Reading a nanobody interface with a PepSY domain-containing protein

A lone tryptophan, the only one in the target sequence, sits on a strand of this site among aliphatic side chains and glutamates. The target is a PepSY domain-containing protein from Thermaceae, and the binder is a 124-residue nanobody. All structures and outcomes here come from computer prediction, not from experiment.

Target: MLEVKEAVRIAMDYIQSLYSEKQLPELRLEEVELTPDNQFWEVTLSFVVREPTAYLSLGEAARTREYKVFRINAETGQVQSMKIRRF

Starting nanobody: QVKLEESGGGSVQTGGSLRLTCAASGRPISDYDVGWFRQAPGKEREFVSGIYWTGKTLGYADSVKGRFTISRDNAKNTVDLQMNSLKPEDTAIYYCAARFYAAGDTSPSKFKYWGQGTQVTVSS

Backbone model:
Amino acid sequence: MLEVKEAVRIAMDYIQSLYSEKQLPELRLEEVELTPDNQFWEVTLSFVVREPTAYLSLGEAARTREYKVFRINAETGQVQSMKIRRF
Amino acid sequence: QVKLEESGGGSVQTGGSLRLTCAASGRPISDYDVGWFRQAPGKEREFVSGIYWTGKTLGYADSVKGRFTISRDNAKNTVDLQMNSLKPEDTAIYYCAARFYAAGDTSPSKFKYWGQGTQVTVSS
């Protein structure tokens, strides 16, 4: 079974292969979990998303964070999915 | 999954020292954040100290800061709590607990795997 450090690296590499550095400001690890059946790591990453300009009021972009959960096969390291995580 | 067992508890006088050990089996402790919690009779379980899977400190409760030191030894598969300058108010059952990473959250609800606890008694 993959170690946590390998699962985190896989998630980081995966999102960075799909998005430019400018699209992932302040990318960070939020959470790691193992599915109850021990078959998948679930790795949650987040990054800053700037609001549309219609919401700007004081010259700084409004900031929210988007959260992505990566389901990674705990044996093979294959990324099964990357989904928006909602709380 | 990971199984945790605490050891090193006992009775000491005020000003004494004890070293608690959390031994892991079933999985490597290196995958987990580990916390020490304590529960005195009639009180809620409270966070004492924690250490991230990376080895960085998760923190110390204010009541133990400067007196207790958490450390991990991935080669021995253990996390230790060195308790110095013990006071009667440190009397409690001490539990080690493990979680996968959850940032700075010290809530007991974030820790999924718990040891059975070890009694620490500090007499006047």

Numbering runs sequentially along each chain rather than following an antibody scheme. The target offers a helix (Val4, Lys5, Val8), strand residues (Leu29, Glu30, Glu31, Val32, Glu33, Leu34, Trp41) and loop residues (Met1, Glu3). The nanobody initially meets them with Asp31 in CDR1, Trp53 in CDR2, and Phe100 and Tyr101 in CDR3. Every mutation is made in the nanobody and judged against the working design, the best so far.

1. If I introduce W53S, does predicted binding go down? Result: Yes, it drops sharply. The binder's Trp53 rests against the target's Val4, Lys5 and Leu29, and with serine the model finds no reliable docking. Serine is probably too small and polar to cover this patch.

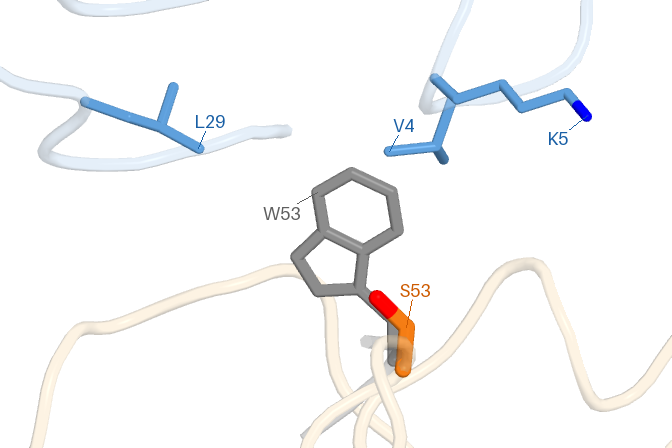
W53S laid onto the earlier pose near target Val4, Lys5 and Leu29, with the old side chain gray, the new one orange and target residues blue. Dashes in these pictures mark polar contacts in a single prediction; the text goes by what most predictions agree on, which may be fewer bonds.

2. What does A102R, in CDR3, mean for target engagement? Result: Probably stronger engagement. Alanine only grazes the target's Glu30 and Glu31, whereas arginine forms a salt bridge with Glu31, and the binder's Ala103 gains a backbone hydrogen bond with Glu30. A long, positive side chain seems well suited to this acidic strand. This mutant becomes the working design.

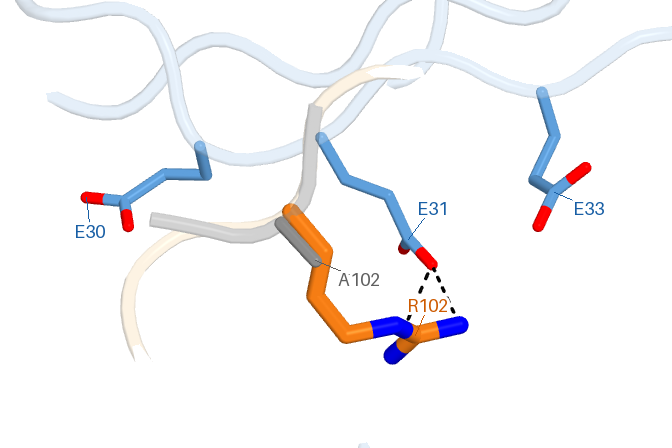
A102R with target Glu30, Glu31 and Glu33.

3. Does F100L weaken or strengthen the modelled grip? Result: It weakens it. Phe100 nestles among the target's Val4, Val32, Glu33, Leu34 and Trp41. Leucine loses Val4 and Leu34, and a salt bridge from the binder's Lys112 to the target's Glu33 also goes. Leucine is hydrophobic but apparently fills this pocket less well than a ring. Phenylalanine stays.

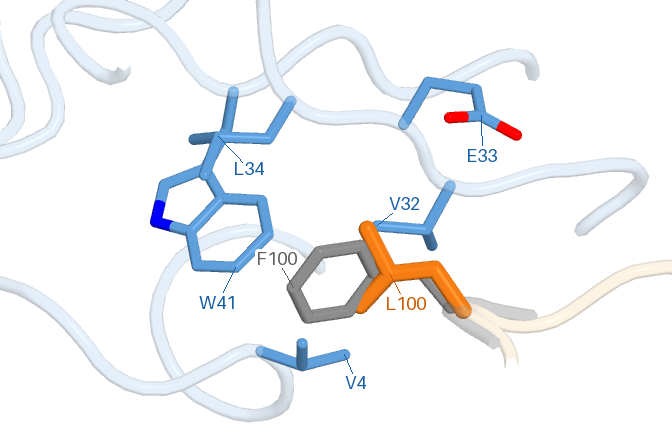
F100L with target Val4, Val32, Glu33, Leu34 and Trp41.

4. Does F100V make the predicted association less stable? Result: Yes, much less stable. Valine touches the same target residues as phenylalanine except Leu34, while the binder's Trp53 slips off the target's Val8 and its Arg102 nears the like-charged target Arg85. These shifts only partly explain so large a loss; the short side chain may leave the pocket underfilled.

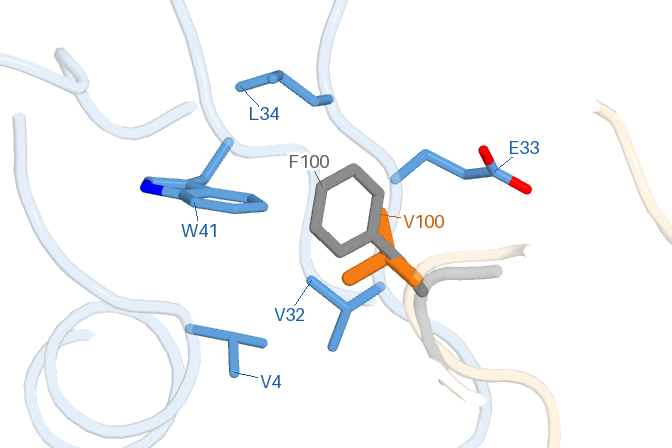
F100V with target Val4, Val32, Glu33, Leu34 and Trp41.

5. Would Y101K likely compromise the hold on the target? Result: Yes, the prediction is a severe loss. Tyr101 lies along the target's Leu29, Glu30, Glu31 and Val32, and its backbone hydrogen-bonds to that of Val32. The lysine mutant has no dependable pose. Despite the nearby glutamates, positive charge does not appear to replace the ring's packing.

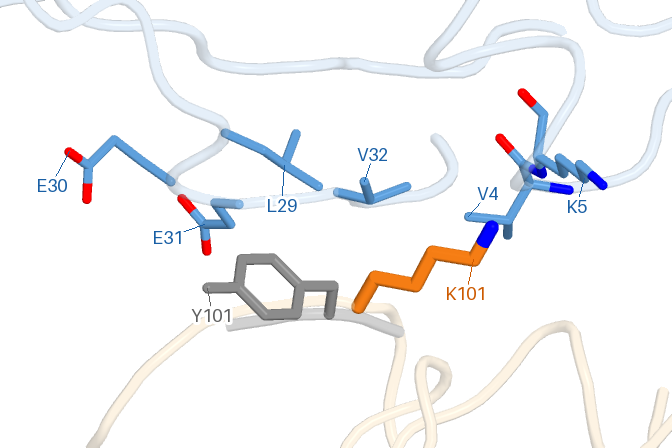
Y101K laid onto the earlier pose near target Val4, Lys5 and Leu29 through Val32.

6. If I introduce Y101W, does predicted binding go down? Result: Yes, it falls steeply. Tyrosine's fit along the target strand gives way to a complex the model cannot place with confidence. Being aromatic is evidently not enough: the larger indole may not fit, or the tyrosine hydroxyl may matter.

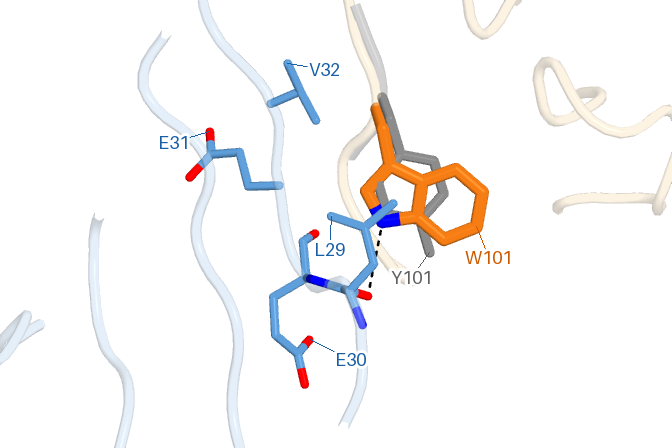
Y101W with target Leu29, Glu30, Glu31 and Val32.

7. What is the consequence of F100Y for engagement? Result: Probably stronger engagement. Tyrosine retains the target's Val4, Val32, Leu34 and Trp41, though not Glu33, and the binder's Ala103 now packs against Glu30. Meanwhile the binder's Asp31 loses its hydrogen bond to Val4, and Trp53 leaves Leu29. The ring preserves the hydrophobic fit, but these mixed changes do not explain the gain. Tyr100 joins Arg102 in the working design.

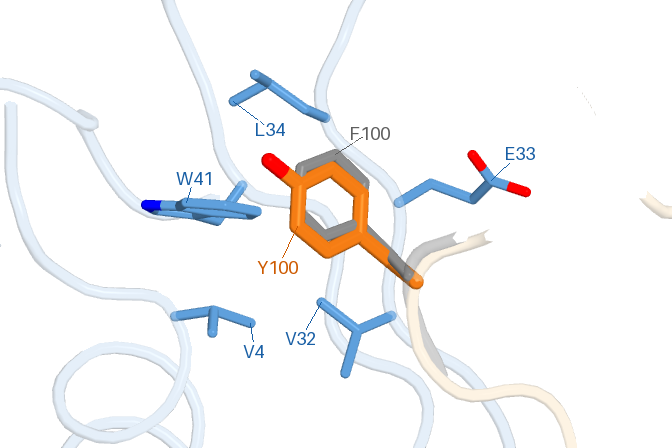
F100Y with target Val4, Val32, Glu33, Leu34 and Trp41.

8. Does R102S loosen or tighten the computed grip? Result: It loosens it. Serine merely brushes the target's Glu30 and Glu31, so the salt bridge disappears, along with the packing of the binder's Ala103 on Glu30. Escaping the target's like-charged Arg85 and regaining a few contacts elsewhere do not compensate, which suggests that arginine's reach and charge matter.

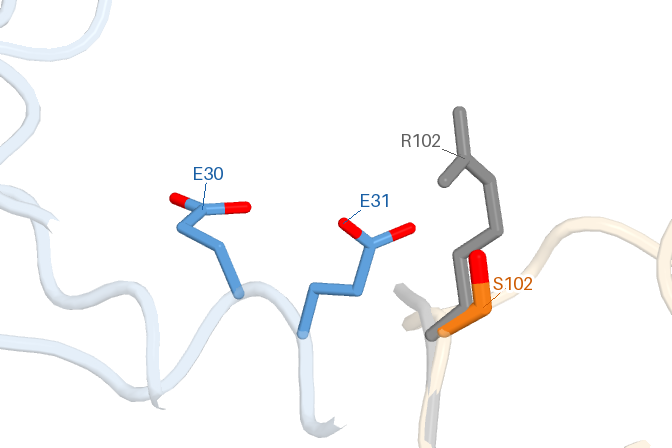
R102S with target Glu30 and Glu31.

9. Does D31G make the modelled association less stable? Result: Yes, stability declines. The binder's Asp31 packs against the target's Val4 but sits close to the similarly negative Glu3. Glycine removes that repulsion yet scarcely reaches Val4. The lost packing, or added flexibility in CDR1, may cost more than the charge relief returns.

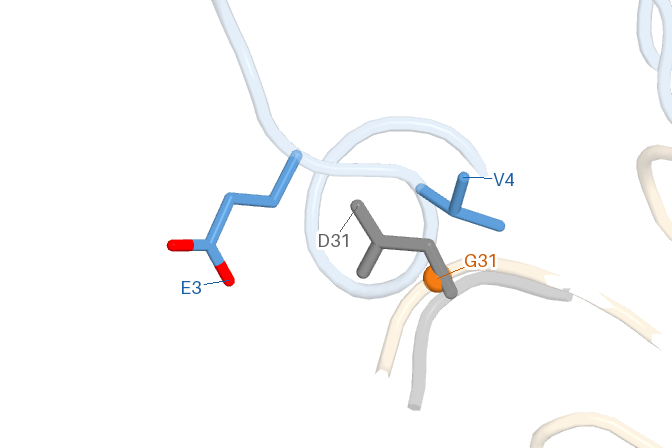
D31G with target Glu3 and Val4.

10. Would R102H be expected to compromise the hold? Result: Yes, it probably would. Histidine packs against and hydrogen-bonds to the target's Glu31 and Glu33, but arginine's salt bridge is gone. Since histidine is mostly uncharged at neutral pH, the likely lesson is that a charge pair is worth more here than neutral hydrogen bonds. Arginine stays.

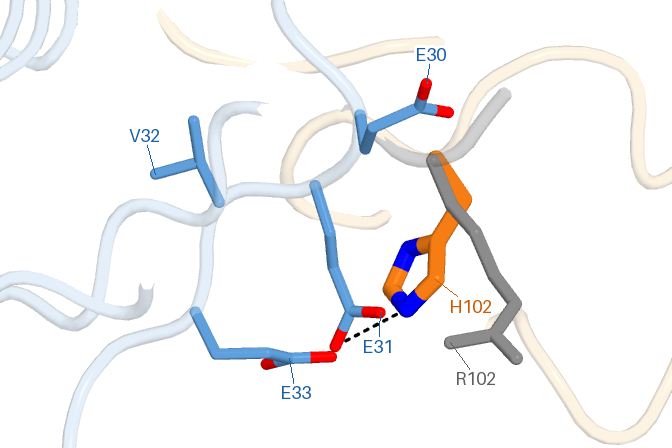
R102H with target Glu30, Glu31, Val32 and Glu33.

11. If I introduce W53Y, does predicted binding go down? Result: No, it goes up. Tyrosine keeps tryptophan's contacts with the target's Val4 and Lys5 and trades Val8 for Leu29. The binder's Asp31 regains its hydrogen bond to the Val4 backbone, Tyr100 packs on Glu33 and Tyr101 on Glu31, and the like-charge approaches to the target's Glu3 and Arg85 vanish. A smaller ring may let all three loops settle while still covering the patch. Tyr53 enters the working design.

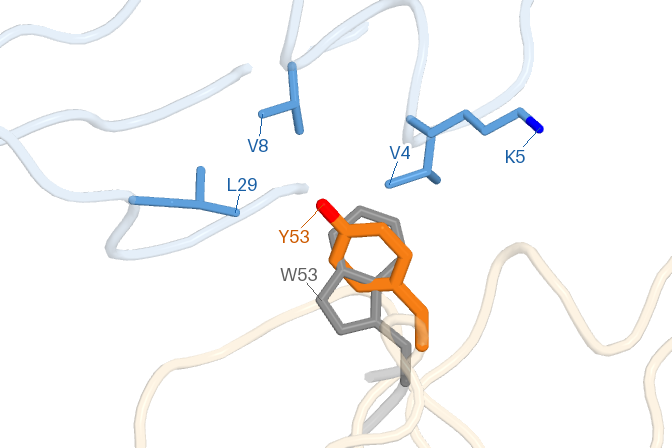
W53Y with target Val4, Lys5, Val8 and Leu29.

12. What does Y101M do to target engagement? Result: Probably far weaker engagement. Where tyrosine spans the target's Leu29 through Val32, methionine yields no trustworthy binding arrangement. A flexible hydrophobic chain seems a poor substitute for a flat, rigid ring on this strand.

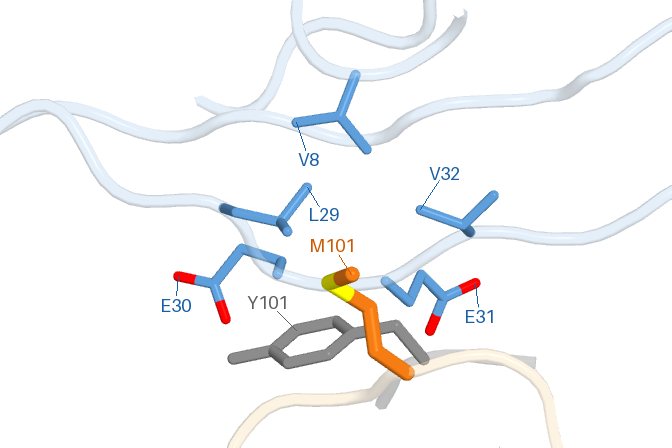
Y101M with target Val8 and Leu29 through Val32.

13. Does Y100R weaken or strengthen the predicted grip? Result: It weakens it greatly. Arginine still touches the target's Glu33 and Trp41 but gives up Val4, Val32 and Leu34, and the binder's Arg27 comes away from the target's Met1. No salt bridge with Glu33 appears, so the charge seems to offer nothing in return for the hydrophobic packing.

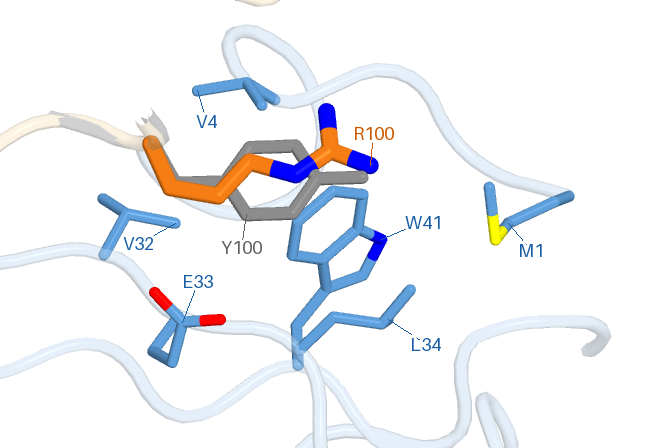
Y100R with target Met1, Val4, Val32, Glu33, Leu34 and Trp41.

14. Does Y100K destabilize the computed association? Result: Yes, markedly. With lysine replacing the ring beside the target's Trp41, the model cannot settle on a pose. As with arginine, a charged chain is probably ill suited to this largely nonpolar pocket.

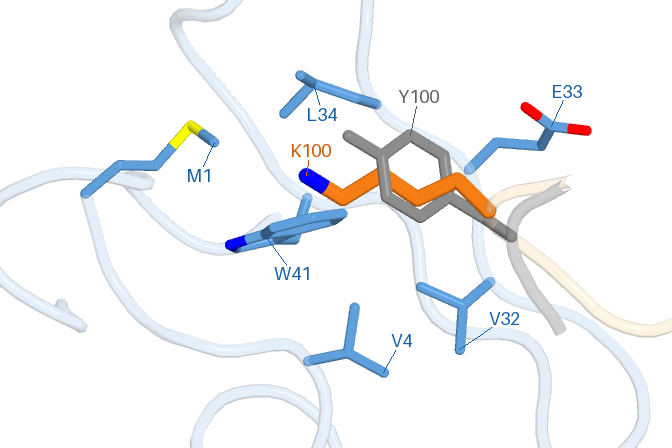
Y100K laid onto the earlier pose near target Met1, Val4, Val32, Glu33, Leu34 and Trp41.

15. Would Y101L likely compromise the hold? Result: Yes, it is predicted to suffer badly. Leucine keeps only the target's Leu29, losing the packing on Glu30 through Val32 and the backbone hydrogen bond with Val32. The binder's Arg27 also leaves the target's Met1. This suggests that tyrosine's side chain helps position the backbone for pairing with the strand.

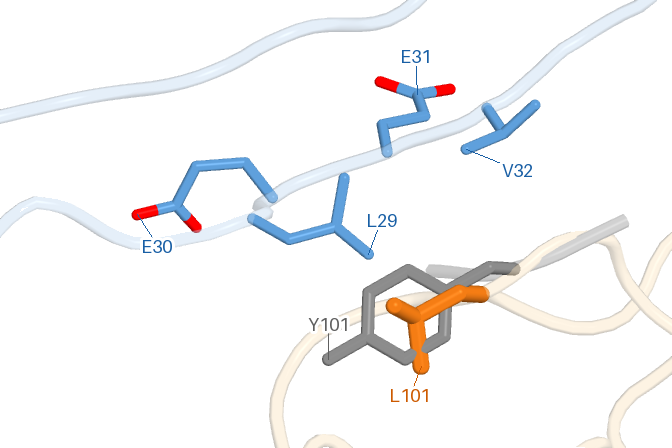
Y101L with target Leu29, Glu30, Glu31 and Val32.

16. If I introduce Y101D, does modelled binding go down? Result: Yes, it plunges. No convincing complex emerges. Aspartate removes the ring and would bring negative charge toward the target's Glu30 and Glu31, although the losses with neutral replacements imply that repulsion is not the whole story.

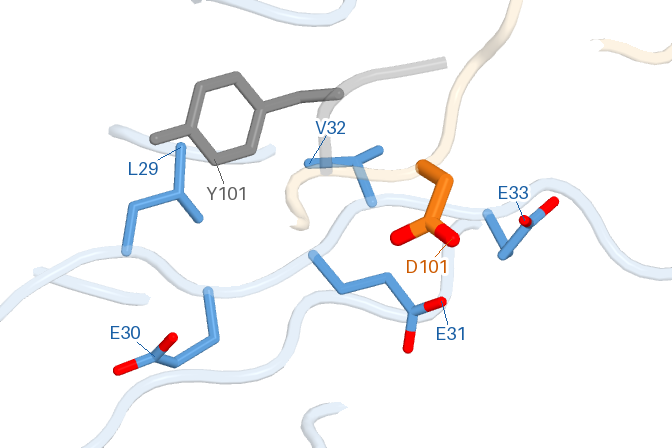
Y101D laid onto the earlier pose near target Leu29 through Glu33.

17. What follows from Y101G for engagement? Result: Probably much weaker engagement. The docking again becomes uncertain. Glycine could in principle make tyrosine's backbone hydrogen bond with the target's Val32, but it has no side chain to pack along the strand and probably leaves CDR3 more mobile.

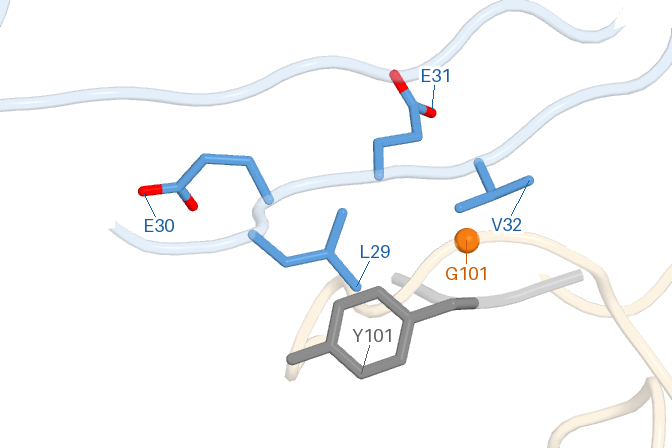
Y101G laid onto the earlier pose near target Leu29, Glu30, Glu31 and Val32.

18. Does Y100G loosen or tighten the expected grip? Result: It loosens it drastically. Glycine hardly meets the target's Val32 and Glu33 and loses Val4, Leu34 and Trp41 altogether. The binder's Asp31 now touches Trp41, but that apparently cannot make up for the vacated pocket.

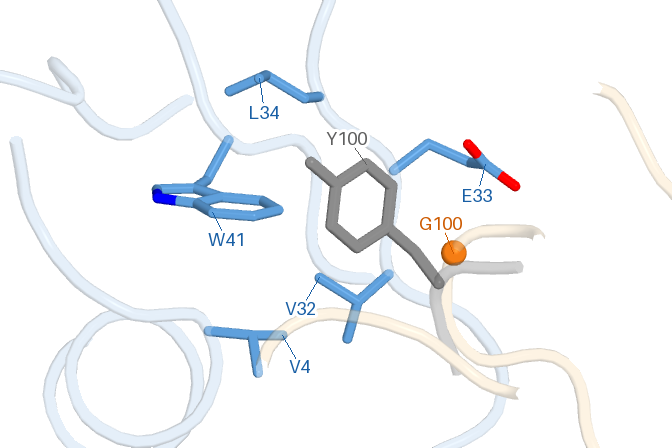
Y100G with target Val4, Val32, Glu33, Leu34 and Trp41.

The best design overall is mutant 11, carrying W53Y+F100Y+A102R. It is predicted to bind far better than the starting nanobody, with a confidently modelled interface.

Final nanobody: QVKLEESGGGSVQTGGSLRLTCAASGRPISDYDVGWFRQAPGKEREFVSGIYYTGKTLGYADSVKGRFTISRDNAKNTVDLQMNSLKPEDTAIYYCAARYYRAGDTSPSKFKYWGQGTQVTVSS

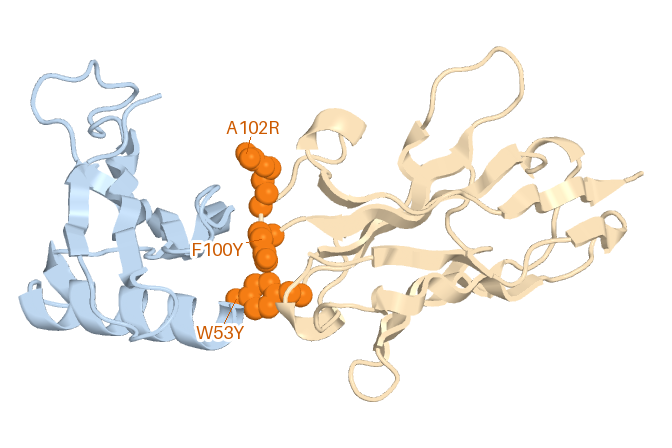
The whole final complex, with the target pale blue, the binder pale orange and the side chains that differ from the start as orange spheres.

So what does this target want? The predictions favor aromatic side chains at three binder positions, with a positive charge alongside. Position 100 needs a ring against the target's Val4, Val32, Leu34 and Trp41, with tyrosine ahead of phenylalanine. Position 101 favors tyrosine over every replacement tried, lying along Leu29 through Val32 while its backbone pairs with Val32. Position 53 covers Val4, Lys5 and Leu29, better with tyrosine than with tryptophan. At 102, arginine is preferred for its salt bridge to the target's Glu31, next to the backbone bond between the binder's Ala103 and the target's Glu30. At binder position 31, aspartate is favored over glycine for its contact with Val4.

The predictions argue against small side chains at these positions, aliphatic or charged ones at 100 and 101, tryptophan at 101 and histidine at 102. Although the site is rich in glutamate, positive charge helps in these models at 102, where it reaches a partner, and is costly where it displaces a ring.